# Shaping a minibinder against a DUF6626 family protein

The target was a DUF6626 family protein from Rhodobacterales, possibly a single domain of it. The site lay mainly along a helix whose hydrophobic side chains were flanked by arginines and a lysine, with loops nearby.

Target sequence: MLLMESIYKKLKAESLVENAEAFSQKWCNRSRSWYAVQKCSNSDLSVQAAVACLRRSQARLIISHLQRKRLGSAIDAEIETLRDVISCLEAHLRDKHCILSVVPVEVRKPKML

Starting binder, 72 residues: NQEQEEEQLSEEEQQELQARDLAEMILNYLREEGIVAAANPAYQQRFIDLLRENTEEGMERAYRMAERALNQ

A model of the two together, with the target as the first chain:
């Protein structure tokens, strides 16, 4: 399974993305058809798509941490999913593209540190 | 893959557009929570500036700025 497909399914399961077109445009900063084209050609995340997806995941994680004060443990599944997605993207960038980190510090607390 | 060598949109232009999208995502959440400041253009620009840095410090400041607004 392509990493982009694993990430898309995780995000969709948490209702963080509605469909593949939104994943392509809003999470990966690509054209609406990008995911379908990539899946059809068995091509995974490029550097640009992975970085875009990583940055959006980190921004959404900020929102989830802010929400946790009001929603309590109900948001914990979303937070864990976002942390998993971020970890996979960082590993992909490191292993496939030799990029060590886009954000050097892991978000472990509501205050990003 | 991006064979256009990023000349179609420079890396700076792509990063700027993304910074604005990410800022809007956070600002929209604050507006949904009733934070009047989130509609202020200067406040909005501050989030864009912080996210444009693409650094741990910028992300942390953006988080704290949003947190302060929610706690008021």

All structures and binding effects here were computed, and none was measured. Each variant was compared with the template, the best design up to that point. Replacements always refer to the binder.

## Variant 1

Glu33 to Asp and Asn54 to Leu altered a salt bridge to target Arg70 and a hydrogen bond to target Arg55. The variant was predicted to rank far below the template, which was retained. No reliable binding mode emerged, and the two replacements could not be judged separately.

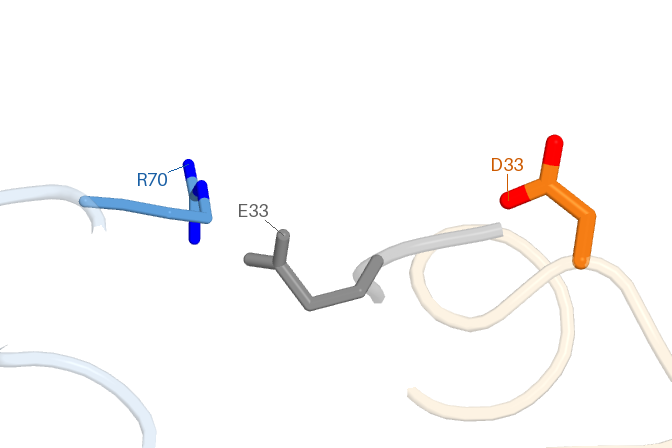
Glu33 to Asp overlaid near target Arg70, with the old side chain gray, the new one orange and target residues blue. The close-ups each come from a single predicted structure, whose polar contacts are dashed; only those that persist from model to model count as bonds in the text.

## Variant 2

Tyr63 to Leu exchanged a helix 4 ring that lay against target Ile62, His65 and Leu66. Modelled association deteriorated sharply, so the template stood. The binder docked differently, and leucine reached Ile62 and Leu66 but not His65, suggesting that this surface needed a broader side chain.

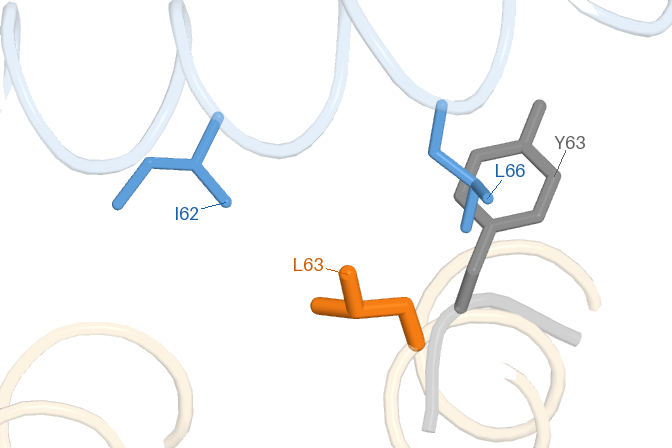
Tyr63 to Leu beside target Ile62 and Leu66.

## Variant 3

Gln15 to Glu and Asp21 to Glu both fell in helix 2, where Gln15 grazed target Arg55 and Asp21 had no stable partner. The upshot was improved predicted binding, and this became the template. The Glu15 backbone hydrogen-bonded to Arg55, while Glu21 formed a salt bridge with target Arg56. Added negative charge and longer reach plausibly suited these arginines, though neither replacement was isolated.

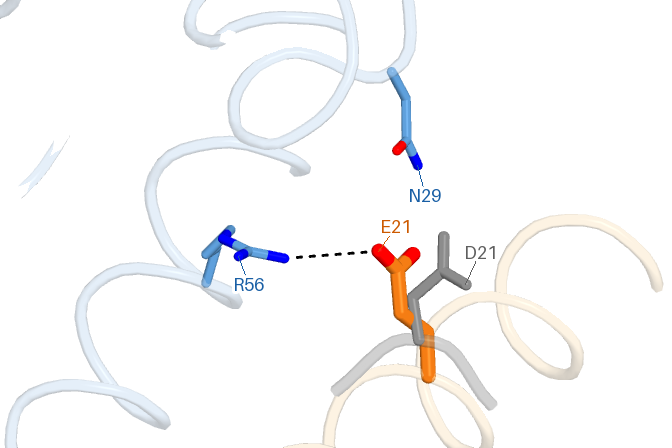
Asp21 to Glu near target Asn29 and Arg56.

## Variant 4

Leu22 to Gln and Tyr63 to Ser involved side chains resting on target Arg55, Arg56 and Ala59, and on Ile62, His65 and Leu66, respectively. The prediction placed this variant far below the template, and it was dropped. The complex was poorly defined, perhaps because nonpolar contact was reduced in two places at once.

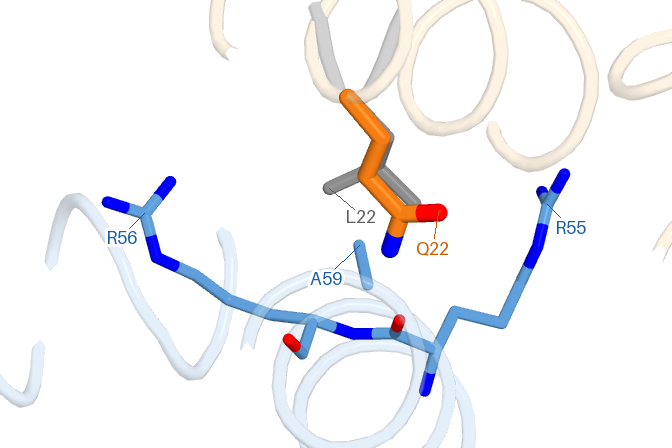
Leu22 to Gln overlaid near target Arg55, Arg56 and Ala59.

## Variant 5

Leu22 to Gln alone changed the helix 2 residue seated against target Arg55, Arg56 and Ala59. Computed association fell steeply, leaving the template in place. No convincing arrangement was found. With these neighbours, an amide apparently could not substitute for leucine's hydrophobic contact.

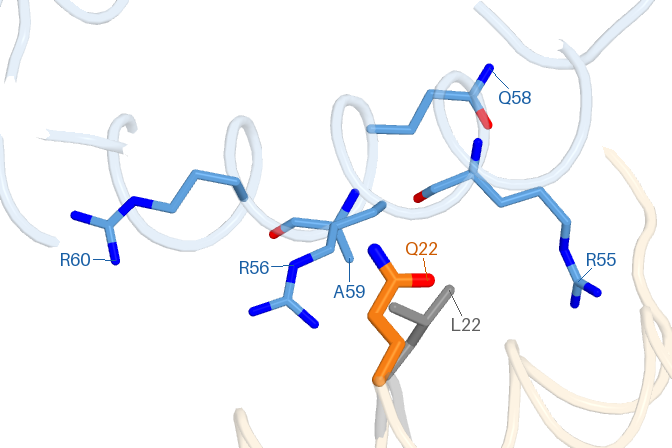
Leu22 to Gln overlaid on the target stretch from Arg55 to Arg60.

## Variant 6

Leu22 to Gln was paired with Leu51 to Phe, at a helix 3 position whose backbone hydrogen-bonded to target Arg55. The result was much poorer predicted binding, and the pair was discarded. Docking was again uncertain, so phenylalanine offered no rescue and its own effect remained unknown.

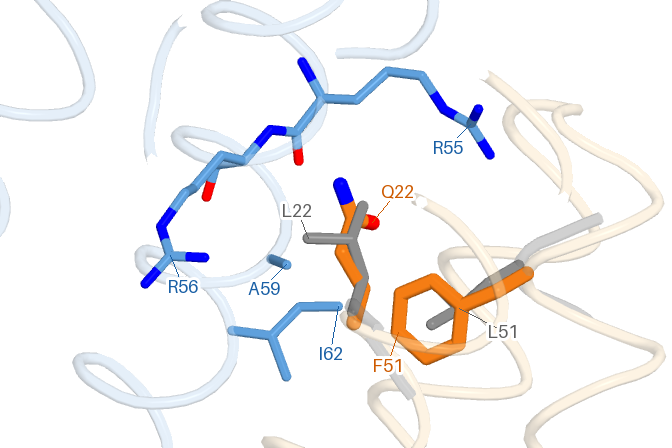
Leu22 to Gln and Leu51 to Phe overlaid near target Arg55, Arg56, Ala59 and Ile62.

## Variant 7

Met59 to Ala shortened a helix 4 side chain lying across target Gln58 and Ile62. The variant was expected to rank below the template and was set aside. Alanine only brushed Ile62, probably leaving a gap that a new contact between binder Glu33 and target Arg70 did not offset.

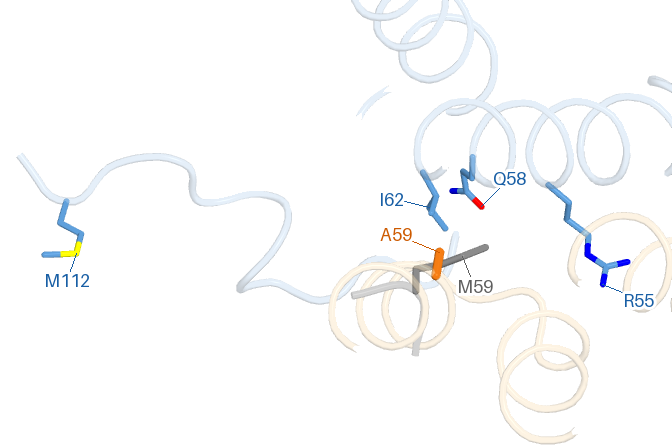
Met59 to Ala among target Arg55, Gln58, Ile62 and Met112.

## Variant 8

Glu33 to Gln neutralized the salt-bridge partner of target Arg70. Association seemed to hold in the model, and the template was unchanged. Gln33 scarcely reached Arg70, but the binder shifted and its Gln14 hydrogen-bonded to target Arg30. The bridge was apparently dispensable or compensated.

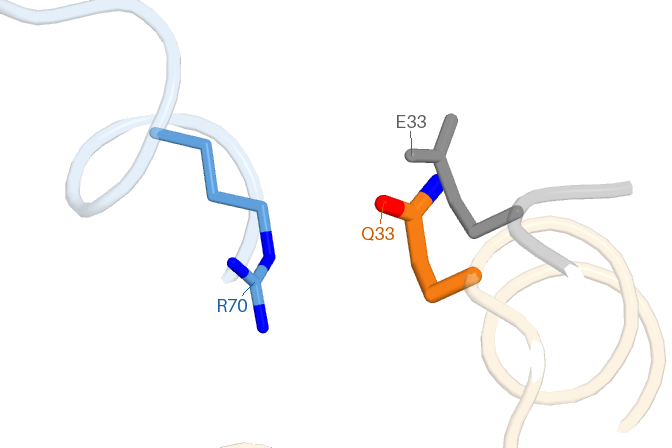
Glu33 to Gln beside target Arg70.

## Variant 9

Glu15 to Lys reversed the charge of a residue whose backbone bonded to target Arg55. This meant poorer predicted binding, so glutamate stayed. Lysine found no lasting partner and the binder moved, losing Gln18's packing against Arg55 and Glu21's bridge to target Arg56. Repulsion from those arginines was a plausible cause.

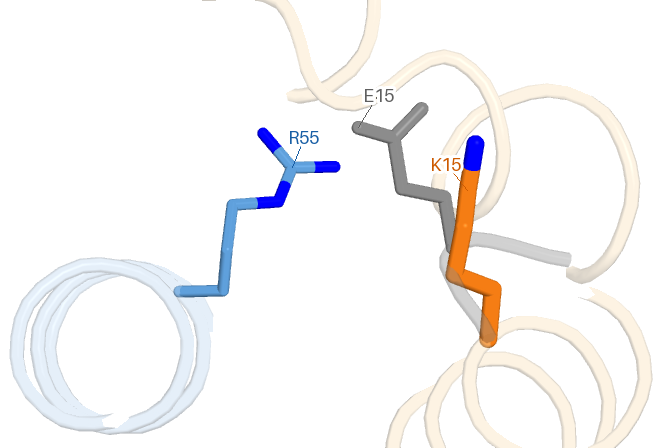
Glu15 to Lys beside target Arg55.

## Variant 10

Tyr29 to Ala removed a helix 2 ring covering target Ile63, Leu66 and Gln67. The model ranked it below the template, which was kept. Alanine retained only Ile63. The binder resettled, gaining some contacts but losing those of its Met25 with target Arg60 and its Tyr63 with Leu66. The ring probably helped seat both helices.

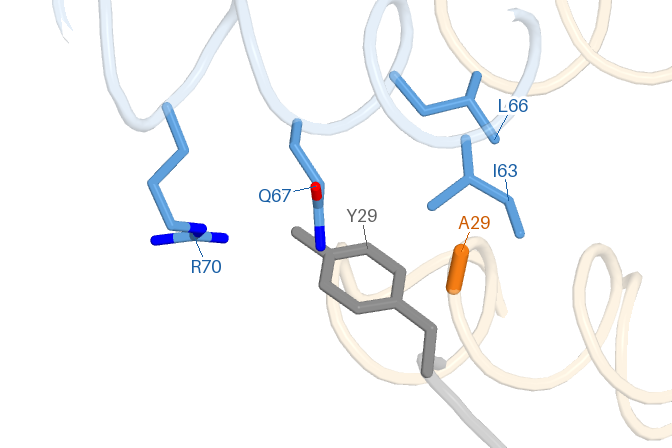
Tyr29 to Ala near target Ile63, Leu66, Gln67 and Arg70.

## Variant 11

Glu6 to Phe and Gln18 to Leu changed a helix 1 residue with no regular partner and a helix 2 residue that packed against and hydrogen-bonded to target Ala52 and Arg55. Predicted association held roughly level, and neither was adopted. Phe6 grazed target Asn29, Leu18 kept only Ala52, and a shift pulled binder Glu21 and Leu22 off target Arg56. Gains and losses may have cancelled.

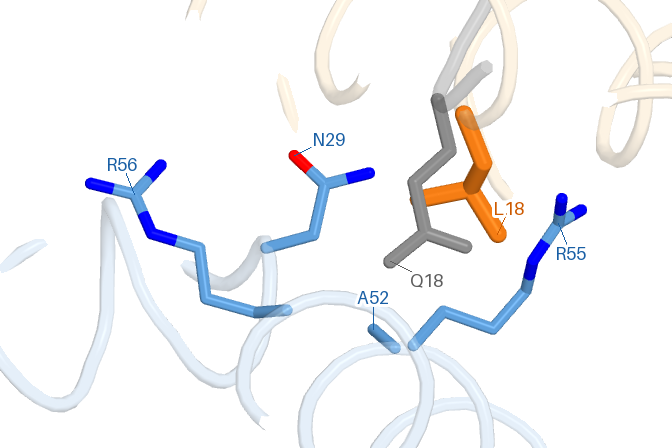
Gln18 to Leu among target Asn29, Ala52, Arg55 and Arg56.

## Variant 12

Thr55 to Gly and Leu70 to Ala altered a loop residue without a consistent target contact and a helix 4 residue touching target Leu66. The outcome was far poorer computed binding, and the template remained. With no dependable complex to inspect, a looser loop and lost hydrophobic cover were both possible explanations.

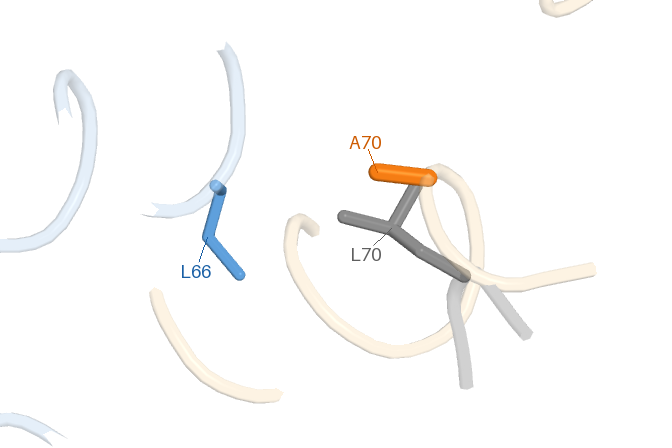
Leu70 to Ala beside target Leu66.

## Variant 13

Gln18 to Ala and Glu56 to Ile replaced the partner of target Ala52 and Arg55 and a helix 4 residue skimming target Met112. The variant was predicted to rank far below the template and went no further. Ala18 touched only Arg55 and Ile56 made no persistent contact, although binder Glu15 gained a bridge to Arg55. Lost bulk at position 18 may have contributed, but either replacement could have been responsible.

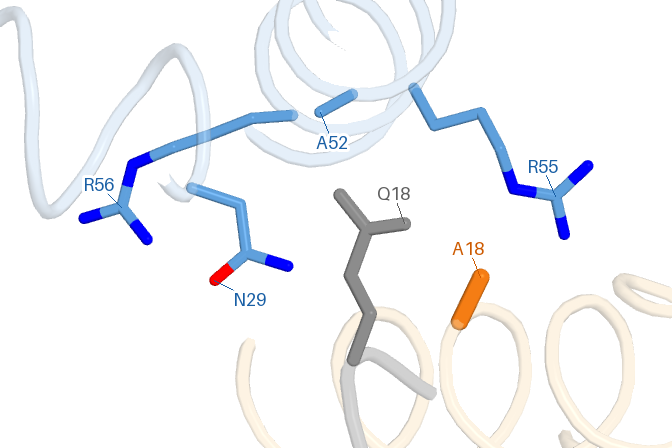
Gln18 to Ala among target Asn29, Ala52, Arg55 and Arg56.

## Variant 14

Gln18 to Leu, Leu22 to Gln, Tyr29 to Phe and Asn71 to Asp came together. The first two positions flanked target Arg55, Tyr29 covered target Ile63, Leu66 and Gln67, and Asn71 brushed target Lys69. Modelled association improved, making this the template.

In a shifted pose, Leu18 lay against target Ala52 and Arg55, while Gln22 hydrogen-bonded to Arg55, including its backbone, and to target Gln58. Phe29 preserved the ring's contacts and Asp71 paired with Lys69. Binder Glu15 gained a bridge to Arg55 as Glu21 lost its own to target Arg56.

Gln22 had previously accompanied only steep predicted losses. Positions 18 and 22, one helical turn apart, may have traded polar and hydrophobic roles, though no single replacement could be credited.

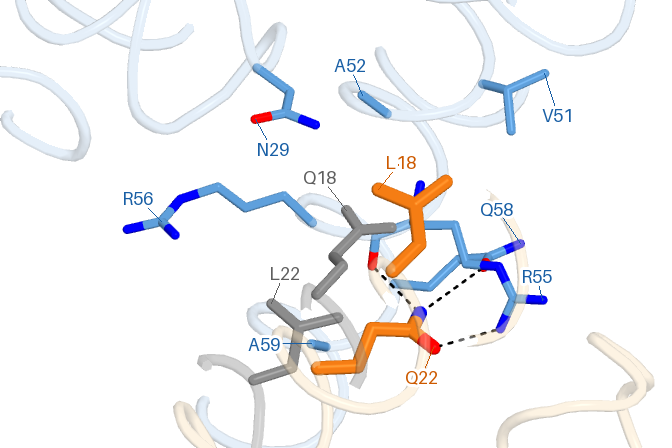
Leu22 to Gln and Gln18 to Leu around target Ala52, Arg55, Gln58 and Ala59.

## Variant 15

Glu67 to Pro changed the helix 4 salt-bridge partner of target Lys69. The verdict was much poorer predicted binding, so glutamate was retained. No credible docking resulted. Besides removing the charge, proline lacks a backbone amide hydrogen and probably distorted the helix.

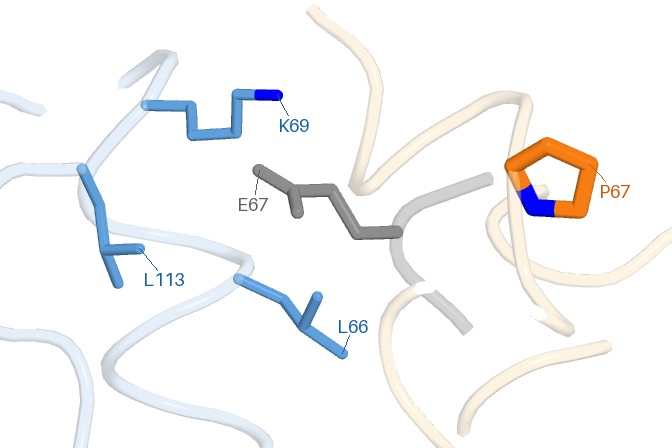
Glu67 to Pro overlaid near target Leu66, Lys69 and Leu113.

## Variant 16

Glu6 to Phe, now alone, replaced a helix 1 residue with no settled target contact. The variant was computed to rank above the template and took its place. Phe6 rested against target Asn29 and binder Glu7 formed a salt bridge with target Arg30, while Glu15 lost its bridge to target Arg55. The ring likely helped anchor helix 1 to this loop, which it had only grazed in variant 11's different background.

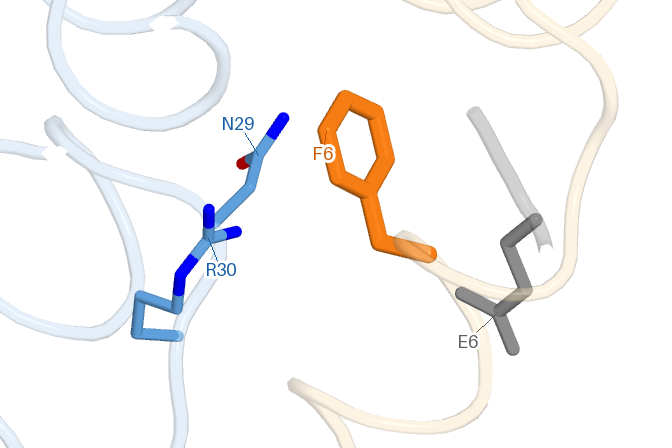
Glu6 to Phe beside target Asn29 and Arg30.

## Variant 17

Glu60 to Phe and Ala66 to Glu altered helix 4 residues that skimmed target Met112 and nestled against target Leu66, respectively. Predicted association deteriorated markedly, and the template stood. The binding mode was unresolved. A larger, charged side chain against Leu66 could have been costly, but the phenylalanine could not be excluded.

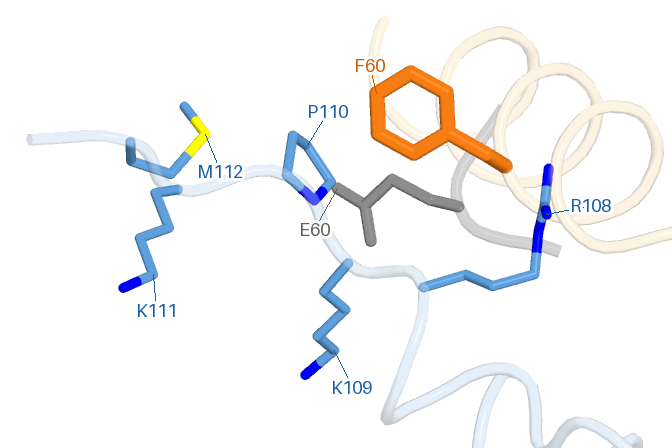
Glu60 to Phe beside the target loop from Arg108 to Met112.

## The final design

Variant 16 was the best overall, predicted to bind far better than the starting design through a confidently modelled interface. It carried Phe6, Glu15, Leu18, Glu21, Gln22, Phe29 and Asp71.

Final sequence: NQEQEFEQLSEEEQEELLAREQAEMILNFLREEGIVAAANPAYQQRFIDLLRENTEEGMERAYRMAERALDQ

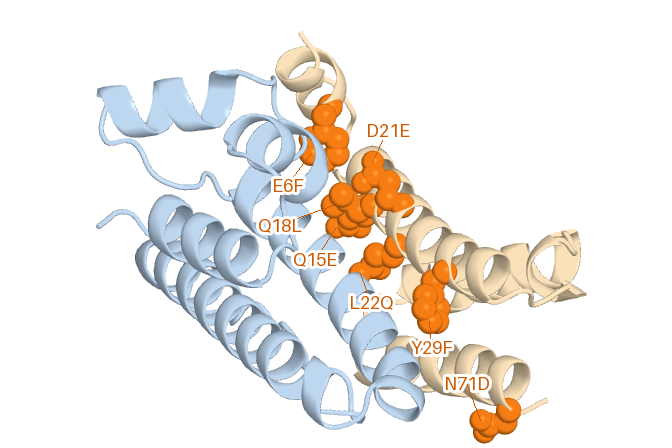
The final complex, with the target pale blue, the binder pale orange and side chains differing from the start as orange spheres.

## What this target wants

The predictions favored broad hydrophobic cover over target Ile62, Ile63 and Leu66: aromatic rings at binder positions 29 and 63 and a long side chain at 59. Binder Met25, Ile26, Ala66 and Leu70 completed that surface, though none was tested alone. Around target Arg55, the favored design combined a hydrophobic Leu18 with a hydrogen-bonding Gln22.

At the edges, the models favored Phe6 against target Asn29 and placed acids opposite basic residues: binder Glu3 and Glu7 at Arg30, and Glu67 and Asp71 at Lys69. The charge at binder position 33 appeared optional.

They argued against shrinking binder residues 29, 59 or 63, placing lysine at 15 or proline at 67, and introducing Gln22 without its accompanying replacements.